Scientist: What is the target, and what are we starting from?

Colleague: The target is the pyocin activator protein PrtN from Alteromonadaceae, possibly just one domain of it. The binder is a 90-residue minibinder.

Scientist: Here are the two sequences.
Target sequence: MENITLSLLANFGSVIIPFKDIVDKYFNISFDTAVSQAKAGYISLDIFRLTNRQKAPYLVHVDDLSQLLQSKRQEASDNLYELTSTL
Starting binder: SSAELAAAIEATLLLRLIMNEAQVRFLEDALERRRNGGGGRRRDDDDDDDDDDDDEDDEDIAERYEEQLEINRETVPELRAALAALAARS

The predicted pose of the binder on its target:
């Protein structure tokens, strides 16, 4: 398991994470804005609800969140110093 | 451990970077739509005079978006530099 996935699990305590918890902790925008941007594809994160009730919370699977972070990490690595460990 | 701490810091920085980059793209698209269409406020041409705060309607919205865009654009390189510094220490 990737250390980033372990950090997410330790931080959120669940495989299924309320999207509001991610927004409140890391995003400096309103929850409604964050939902709109995720649905529109500006935040590349699949959010879902377990029921079709209007008050059901939006949820994120930790693996999807981890994959998003790993993709962003790889992008940053490709753009900067990618060093072999054997210099 | 040091590796666990570095991973937690990395996750925080990546999440913030994702958010700031999404804001940049959203605000750029929103400003572009405003310039190209002018059409979200087509009633500007119609004399729809419930624009009581008219200087706060289209122009104030665009100014807020441009200010938010500048803030997010300034934050992105700071987050990228922090990530690079974290990676270099690993």
């Amino acid at each position: 398991m990737e250390n980033i996935t372990l950090s997410l699990l330790a931080n959120f305590g669940s495989v299924i994470i309320p999207f509001k918890d991610i927004v409140d902790k890391y995003f400096n925008i309103s929850f409604d804005t964050a939902v709109s941007q995720a649905k529109a594809g500006y935040i590349s994160l699949d959010i879902f609800r377990l029921t079709n009730r209007q008050k059901a919370p939006y949820l994120v699977h930790v693996d999807d969140l981890s994959q998003l972070l790993q993709s962003k990490r790889q992008e940053a690595s490709d753009n900067l110093y990618e060093l072999t460990s054997t210099l | 451990s040091s590796a666990e701490l570095a991973a937690a810091i990395e996750a925080t920085l990546l999440l913030r970077l994702i958010m700031n980059e999404a804001q940049v793209r959203f605000l750029e698209d929103a400003l572009e739509r405003r310039r190209n269409g002018g059409g979200g406020r087509r009633r500007d041409d119609d004399d729809d005079d419930d624009d009581d705060d008219d200087d706060e309607d289209d122009e104030d919205i665009a100014e807020r978006y441009e200010e938010q865009l500048e803030i997010n654009r300034e934050t992105v390189p700071e987050l990228r530099a922090a990530l690079a510094a974290l990676a270099a220490r690993s």

Scientist: Where on the target does the binder sit?

Colleague: On a mostly helical surface. Target residues Ile4, Leu8, Phe12, Ile22, Leu65, Leu68 and Leu69 make it greasy, and Tyr26 adds an aromatic ring. Charged Lys72, Arg73 and Glu75 lie along one side, and a loop with Phe27, Asn28 and Ile29 and another with Tyr42, Ile43 and Ser44 complete it. The binder meets this almost entirely with its first helix. Its Leu14, Leu15 and Ile18 pack on the greasy part, Glu10 and Glu21 form salt bridges with target Arg73 and Lys72, and Gln23, Arg25, Phe26 and Asp29 reach target Gln37 and Tyr42. The structures and the binding effects we discuss are all calculated; nothing here has been measured.

Scientist: Trial 1 makes the mutations L17M and A22N, both on helix 1. In the starting design, Leu17 packs on target Lys72 and Ala22 on target Tyr42. What happens?

Colleague: Computed binding goes down sharply, so the starting design remains the incumbent. Met17 still packs on Lys72, and Asn22 even gains a hydrogen bond to the backbone of Tyr42 and packing on Ile43. Binder Met19, though, no longer packs on target Ile29. The contacts don't explain so large a drop; perhaps a polar side chain at 22 pays a cost in giving up water.

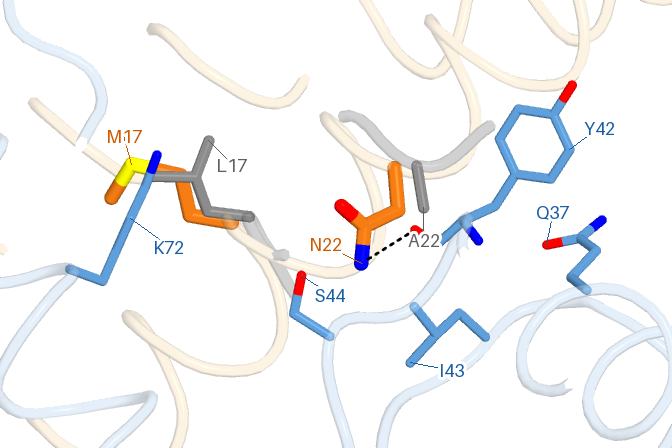
Close-up of L17M and A22N, with the old side chains in gray, the new ones in orange and target residues including Tyr42, Ile43 and Lys72 in blue. Throughout, dashed lines are the polar contacts of just the one model drawn; some don't hold up in repeat predictions, and the text doesn't count them.

Scientist: Trial 2 combines L14M and E21R. Binder Leu14 packs on target Leu69, Lys72 and Arg73, while Glu21 pairs with Lys72 and sits near Glu75, a like charge. How does this fare?

Colleague: It is predicted to bind far worse, and the incumbent stays. The model doesn't settle on a trustworthy placement, so there are no new contacts to read. A likely factor is charge: Arg21 would bring a positive group towards Lys72, where a negative one had been. The trial can't separate that from the change at 14.

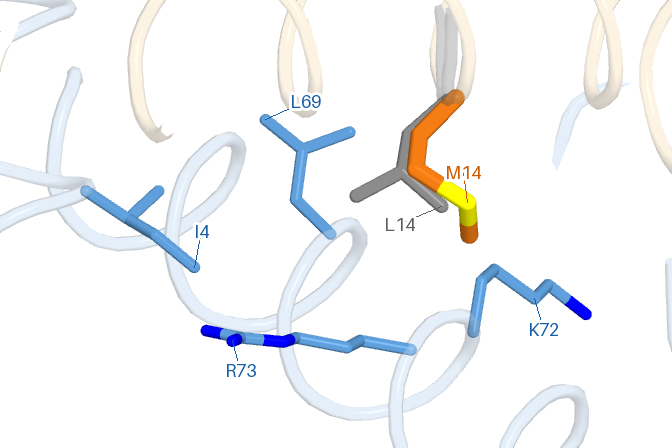
Close-up of L14M, with target residues Ile4, Leu69, Lys72 and Arg73.

Scientist: Trial 3 pairs L17P with D29E. Leu17 lies mid-helix against target Lys72, and Asp29, further along the same helix, packs on and hydrogen-bonds to target Tyr42. What do the predictions say?

Colleague: Predicted affinity falls steeply, and the incumbent is kept. Again the binder has no reliable modelled position. Proline tends to disrupt the middle of a helix, and this helix carries nearly the whole interface, so L17P is the likelier culprit. D29E keeps the negative charge, but its own effect can't be isolated.

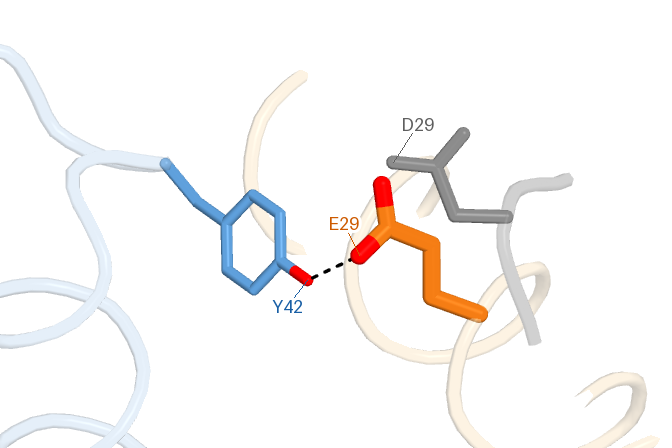
Close-up of D29E, with target residue Tyr42.

Scientist: In trial 4 the mutations are A8M and Q23H. Ala8 only grazes target Ser7, while Gln23 packs on Ile29 and hydrogen-bonds to Gln37. Does the interface change?

Colleague: The modelled interface deteriorates, though less severely than in the earlier trials, and the incumbent stands. Met8 still only grazes Ser7, and His23 keeps both of Gln23's contacts. Elsewhere, binder Ile18 gains packing on Leu69, but Ala7 loses Asn3 and Met19 loses Ile29. One possibility is that the bulkier Met8 nudges the helix without finding a partner of its own.

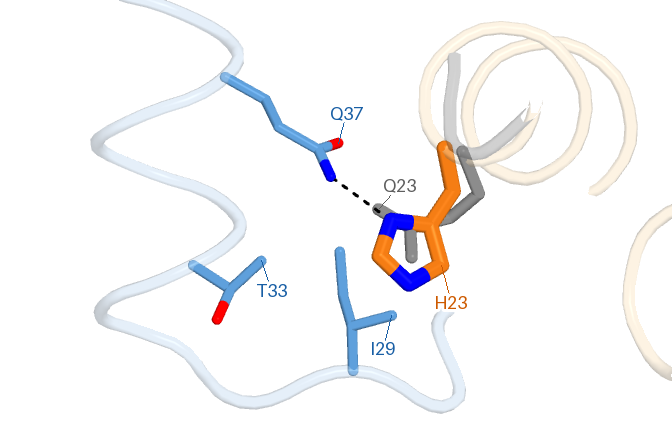
Close-up of Q23H, with target residues Ile29, Thr33 and Gln37.

Scientist: Trial 5 brings in L15W and A22Q. Leu15 packs on target Tyr26 and Leu69, and Ala22 on Tyr42. Both new side chains are much larger. What is the result?

Colleague: Predicted binding is greatly reduced, so neither mutation is carried forward. Yet Trp15 spreads over Ile22, Tyr26, Phe27, Leu65, Leu68 and Leu69, and Gln22 hydrogen-bonds to Gln37 while packing on Tyr42 and Ile43. The new contacts alone would suggest the opposite result. The losses may be a clue: Thr12 leaves Tyr26, Leu17 leaves Lys72 and Gln23 leaves Ile29, as if the added bulk disturbs its neighbours.

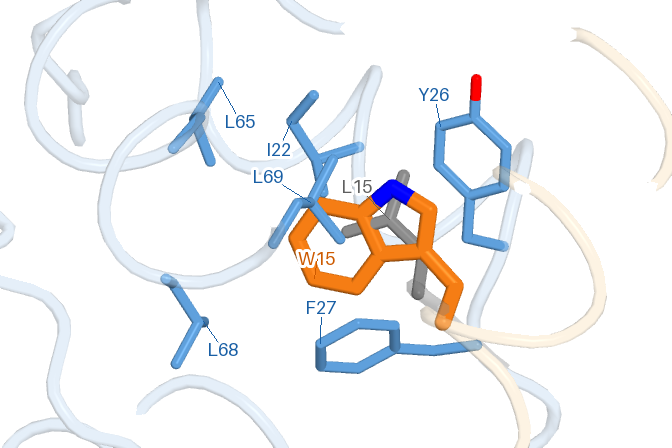
Close-up of L15W, with target residues including Ile22, Tyr26, Phe27, Leu65 and Leu69.

Scientist: Trial 6 tries I18V and M19H. Ile18 packs on target Leu68 and Lys72, and Met19 on the loop residues Phe27, Asn28 and Ile29. And the outcome?

Colleague: It is predicted to bind better, so this design, with Val18 and His19, becomes the incumbent. Val18 keeps both of Ile18's contacts. His19 keeps the loop packing and adds a hydrogen bond to the backbone of Asn28, a plausible source of the gain because Met has no such polar group. The two mutations came together, so the credit is unassigned. Leu17's packing on Lys72 and Ala22's on Tyr42 are lost along the way.

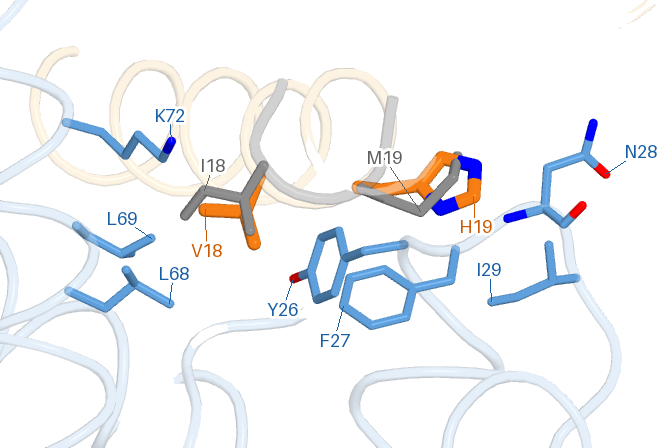
Close-up of I18V and M19H, with target residues including Phe27, Asn28, Ile29, Leu68 and Lys72.

Scientist: Trial 7 puts R16Q and H19F into that design. Arg16 skims target Lys25 and Tyr26, and His19 makes the loop contacts you just described. Where does this go?

Colleague: Computed binding goes down, and His19 and Arg16 stay in the incumbent. Phe19 still packs on Phe27, Asn28 and Ile29 but has no hydrogen bond to the Asn28 backbone, and Gln16 merely skims Tyr26. Losing that polar contact is a reasonable explanation, though R16Q may contribute.

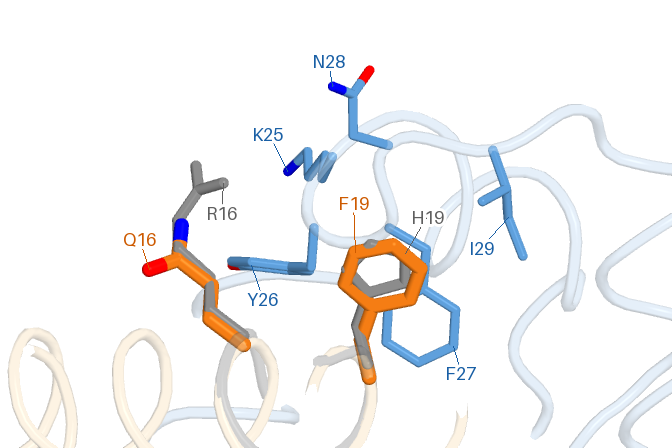
Close-up of R16Q and H19F, with target residues Lys25, Tyr26, Phe27, Asn28 and Ile29.

Scientist: Trial 8 makes two small changes, A11T and A22S. In the incumbent, Ala11 lightly brushes target Leu69 and Ala22 packs on Ile43. What follows?

Colleague: The modelled interface improves, and Thr11 and Ser22 join the incumbent. Thr11 hydrogen-bonds to target Ser7 and packs on Leu8, while Ser22 holds on to Ile43. Binder Arg16 also now packs on Tyr26. Thr11 offers both a hydroxyl and a methyl group, which suits a polar Ser7 beside a greasy Leu8. That makes it the more visible contributor, but not a proven one.

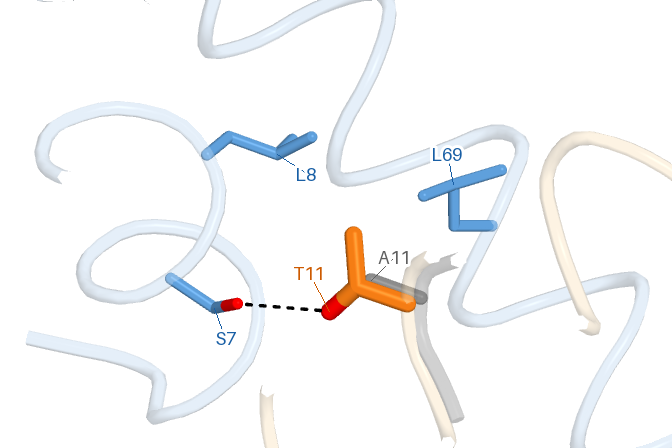
Close-up of A11T, with target residues Ser7, Leu8 and Leu69.

Scientist: Trial 9 moves away from the first helix, with R43A in a loop and E70R on helix 2. Neither old residue has a steady contact with the target. Does it matter?

Colleague: Predicted binding is unchanged, and the incumbent carries on as it was. Ala43 and Arg70 make no steady target contact either, which fits the flat result even though both mutations alter charge.

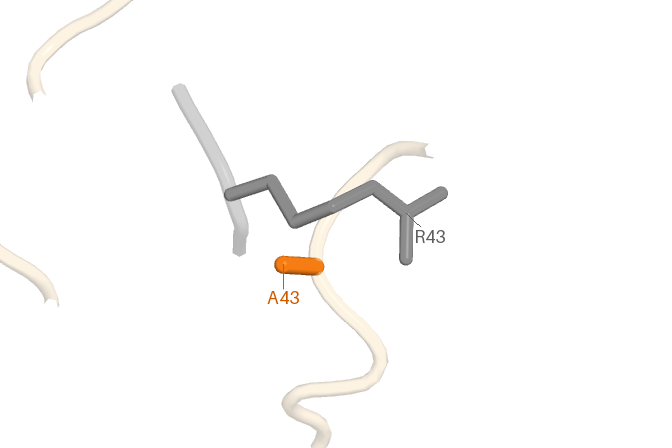
Close-up of R43A, with the old binder laid onto the new pose and no target residue near enough to draw.

Scientist: Trial 10 repeats R43A, now alongside I61V on helix 2. Ile61 has no steady target contact. What does this pair do?

Colleague: Predicted affinity holds level, and the incumbent is retained. Val61 is a slightly smaller greasy residue in place of another, away from the target, so little change is unsurprising.

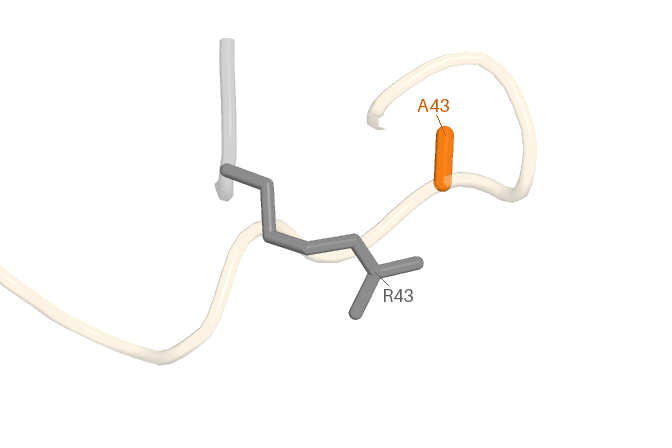
Close-up of R43A as paired with I61V, with the old binder laid onto the new pose and no target residue near enough to draw.

Scientist: Trial 11 returns to helix 1 with A7S and V18R. Ala7 just grazes target Ser7, and Val18 packs on Leu68 and Lys72. How does the model respond?

Colleague: It is predicted to bind far worse, and the incumbent keeps Ala7 and Val18. The binder takes up a different pose, in which neither Ser7 nor Arg18 of the binder holds a steady target contact. Arg18 would place a positive charge by Lys72 and against greasy Leu68, a poor match on both counts, so it is the likelier cause.

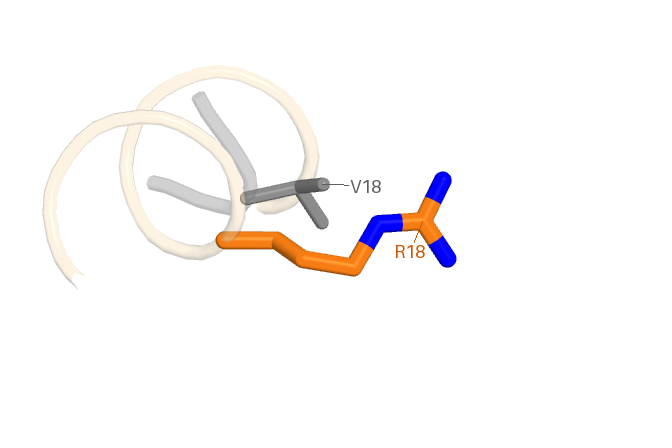
Close-up of V18R, with the old binder laid onto the new pose and no target residue near enough to draw.

Scientist: Trial 12 brings H19F back, this time with R80Q. His19 packs on the Phe27 to Ile29 loop and bonds to the Asn28 backbone; Arg80, on helix 2, packs on target Ala76. What now?

Colleague: Predicted binding is reduced, so the incumbent is unaltered. Phe19 again keeps the packing and lacks the hydrogen bond. Gln80 only touches Asn79 lightly, and Glu21 no longer packs on Lys72. H19F has now come out worse beside two different partners, which strengthens the case for His19 without proving it.

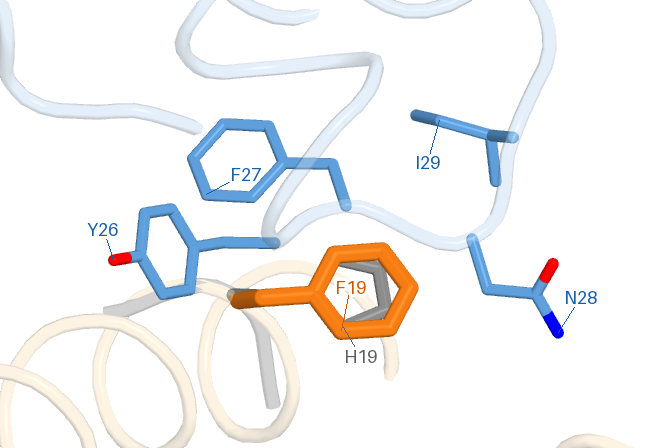
Close-up of H19F as paired with R80Q, with target residues Tyr26, Phe27, Asn28 and Ile29.

Scientist: Trial 13 changes helix 2 with D60G and E63R. Both old residues are clear of the target. Any effect?

Colleague: Computed binding stays put, and neither mutation is adopted. Gly60 and Arg63 are equally clear of the target. Glycine often loosens a helix, but no penalty shows in this prediction.

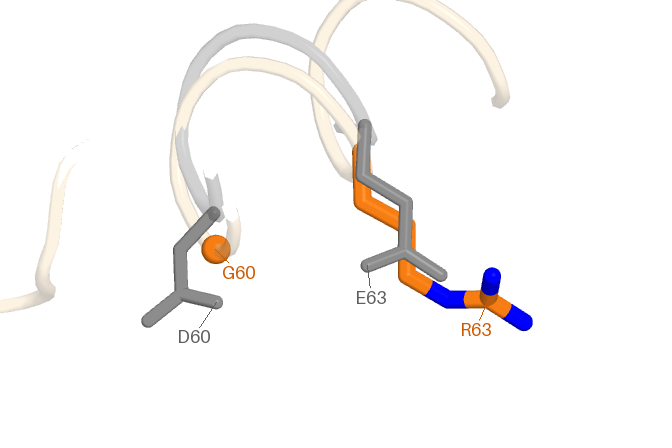
Close-up of D60G and E63R, with no target residue near enough to draw.

Scientist: Trial 14 combines R43A with N72H on helix 2. Asn72, like Arg43, has no steady contact with the target. Does the pairing shift anything?

Colleague: Predicted affinity neither rises nor falls, and the incumbent remains. The mutated positions still don't engage the target. On helix 1, Val18 picks up packing on Phe27 while Arg33 loses a hydrogen bond to Tyr42, changes that may offset each other.

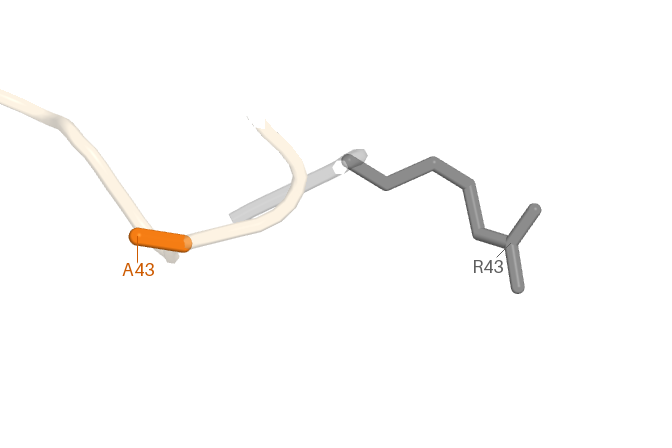
Close-up of R43A as paired with N72H, with the old binder laid onto the new pose and no target residue near enough to draw.

Scientist: Trial 15 makes L14I and E21F. Leu14 packs on target Leu69, Lys72 and Arg73; Glu21 packs on and pairs with Lys72, with Glu75 nearby. What does the prediction show?

Colleague: Predicted binding is reduced by a wide margin, and the incumbent keeps Leu14 and Glu21. Ile14 retains all of Leu14's contacts, but Phe21 only brushes Lys72. Losing the salt bridge is the clearest deficit. Thr11 also leaves Leu8, Leu15 leaves Leu65 and Arg33 loses its bond to Tyr42, so the damage spreads, and L14I may share in it.

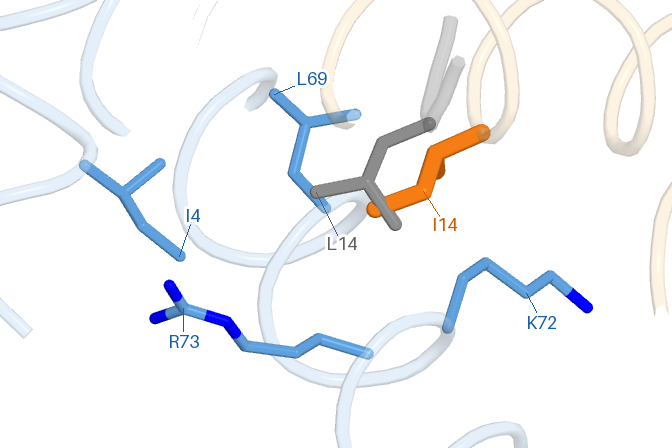
Close-up of L14I, with target residues Ile4, Leu69, Lys72 and Arg73.

Scientist: Trial 16 swaps character at two places, with L15Q and R25W. Leu15 packs on target Phe12, Tyr26, Leu65 and Leu69, and Arg25 hydrogen-bonds to the backbone of Tyr42. How does it turn out?

Colleague: Predicted affinity falls heavily, and the incumbent goes on unchanged. The pose shifts. Gln15 bonds to the backbone of Lys25 and packs on Lys25 and Tyr26, but gives up Phe12, Leu65 and Leu69. Trp25 packs on Gln37 and Tyr42 without Arg25's hydrogen bond. A polar side chain in a greasy pocket is a probable cause, with R25W an open question.

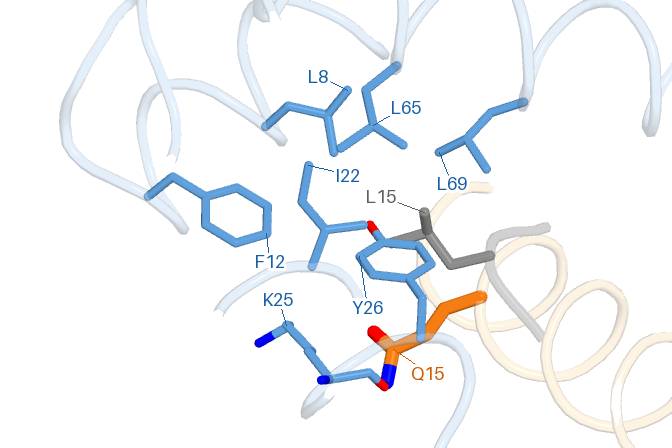
Close-up of L15Q, with target residues including Phe12, Lys25, Tyr26, Leu65 and Leu69.

Scientist: Trial 17 sets R43A beside D54E, both in the loop region. Neither Arg43 nor Asp54 steadily touches the target. What comes of it?

Colleague: No real change in predicted binding, and the incumbent stays. Glu54 keeps the negative charge of Asp54, and neither new side chain reaches the target.

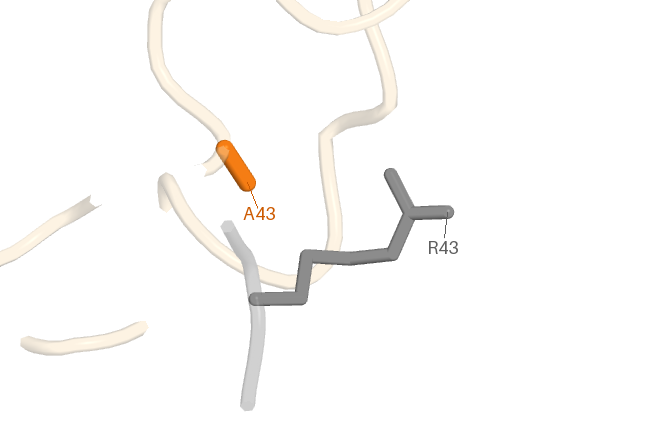
Close-up of R43A as paired with D54E, with the old binder laid onto the new pose and no target residue near enough to draw.

Scientist: Trial 18 puts aromatic residues at two interface positions, V18F and S22Y. Val18 packs on target Leu68 and Lys72, and Ser22 on Ile43. Where does that leave the design?

Colleague: Predicted binding is essentially unchanged, so Val18 and Ser22 stay. Phe18 adds packing on Phe27 and Ile43, and Tyr22 packs on Phe27, Gln37, Tyr42 and Ile43 with a hydrogen bond to Gln37. Glu21, however, no longer packs on Lys72. The contacts don't show why so much extra packing brings no gain.

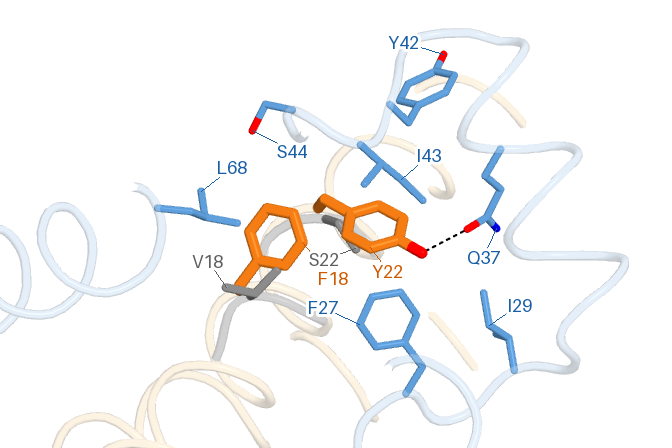
Close-up of V18F and S22Y, with target residues including Phe27, Gln37, Tyr42, Ile43 and Leu68.

Scientist: Which design is the best overall, then?

Colleague: The one from trial 8. It differs from the start by A11T, I18V, M19H and A22S, all on helix 1, and is predicted to bind better than the starting design.
Final binder: SSAELAAAIETTLLLRLVHNESQVRFLEDALERRRNGGGGRRRDDDDDDDDDDDDEDDEDIAERYEEQLEINRETVPELRAALAALAARS

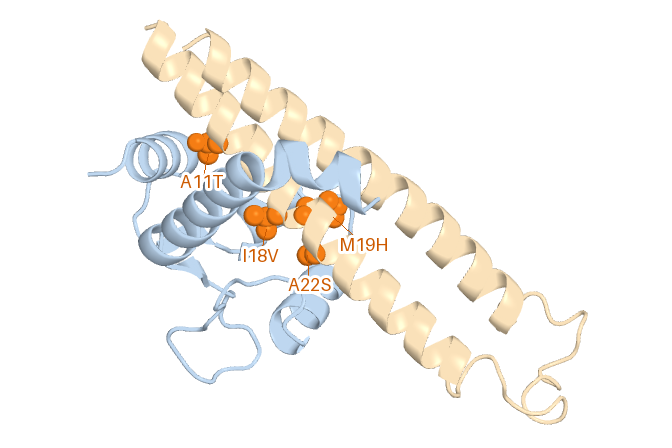
The whole final complex, with the target in pale blue, the binder in pale orange and the side chains that differ from the start as orange spheres.

Scientist: What does this target want from a binder?

Colleague: The predictions favor one intact helix with a greasy centre and polar or charged residues placed to match. At 15, Leu suits the pocket around target Phe12, Tyr26, Leu65 and Leu69; larger Trp and polar Gln both came with large predicted losses, each beside another mutation. Leu14 is worth keeping too, though Met and Ile there were only tried alongside changes at 21.

At 18, the predictions favor an uncharged, greasy side chain against Leu68: Val does well, Phe is tolerated, and Arg coincides with a lost pose. At 21, a negative residue facing Lys72 looks valuable, since Arg and Phe both accompanied steep declines. Glu10 may play a similar part with Arg73, but it was never varied.

Scientist: And the more polar positions?

Colleague: His at 19 can pack on the Phe27 to Ile29 loop and bond to the Asn28 backbone, and Phe fared worse there twice. Thr at 11 fits Ser7 and Leu8. At 22, small Ser sits in the best design; Asn and Gln appeared in much weaker ones, while Tyr was neutral, so size alone isn't the rule. Gln23, Arg25 and Asp29 serve the Gln37 and Tyr42 side, and their replacements never came with a gain, though none was tested alone.

What to avoid is proline within the helix, positive charge facing Lys72, and judging a mutation by how much it touches. Changes at 43, 54, 60, 61, 63, 70 and 72, away from the target, left predicted binding flat, so the predictions favor spending effort on the first helix.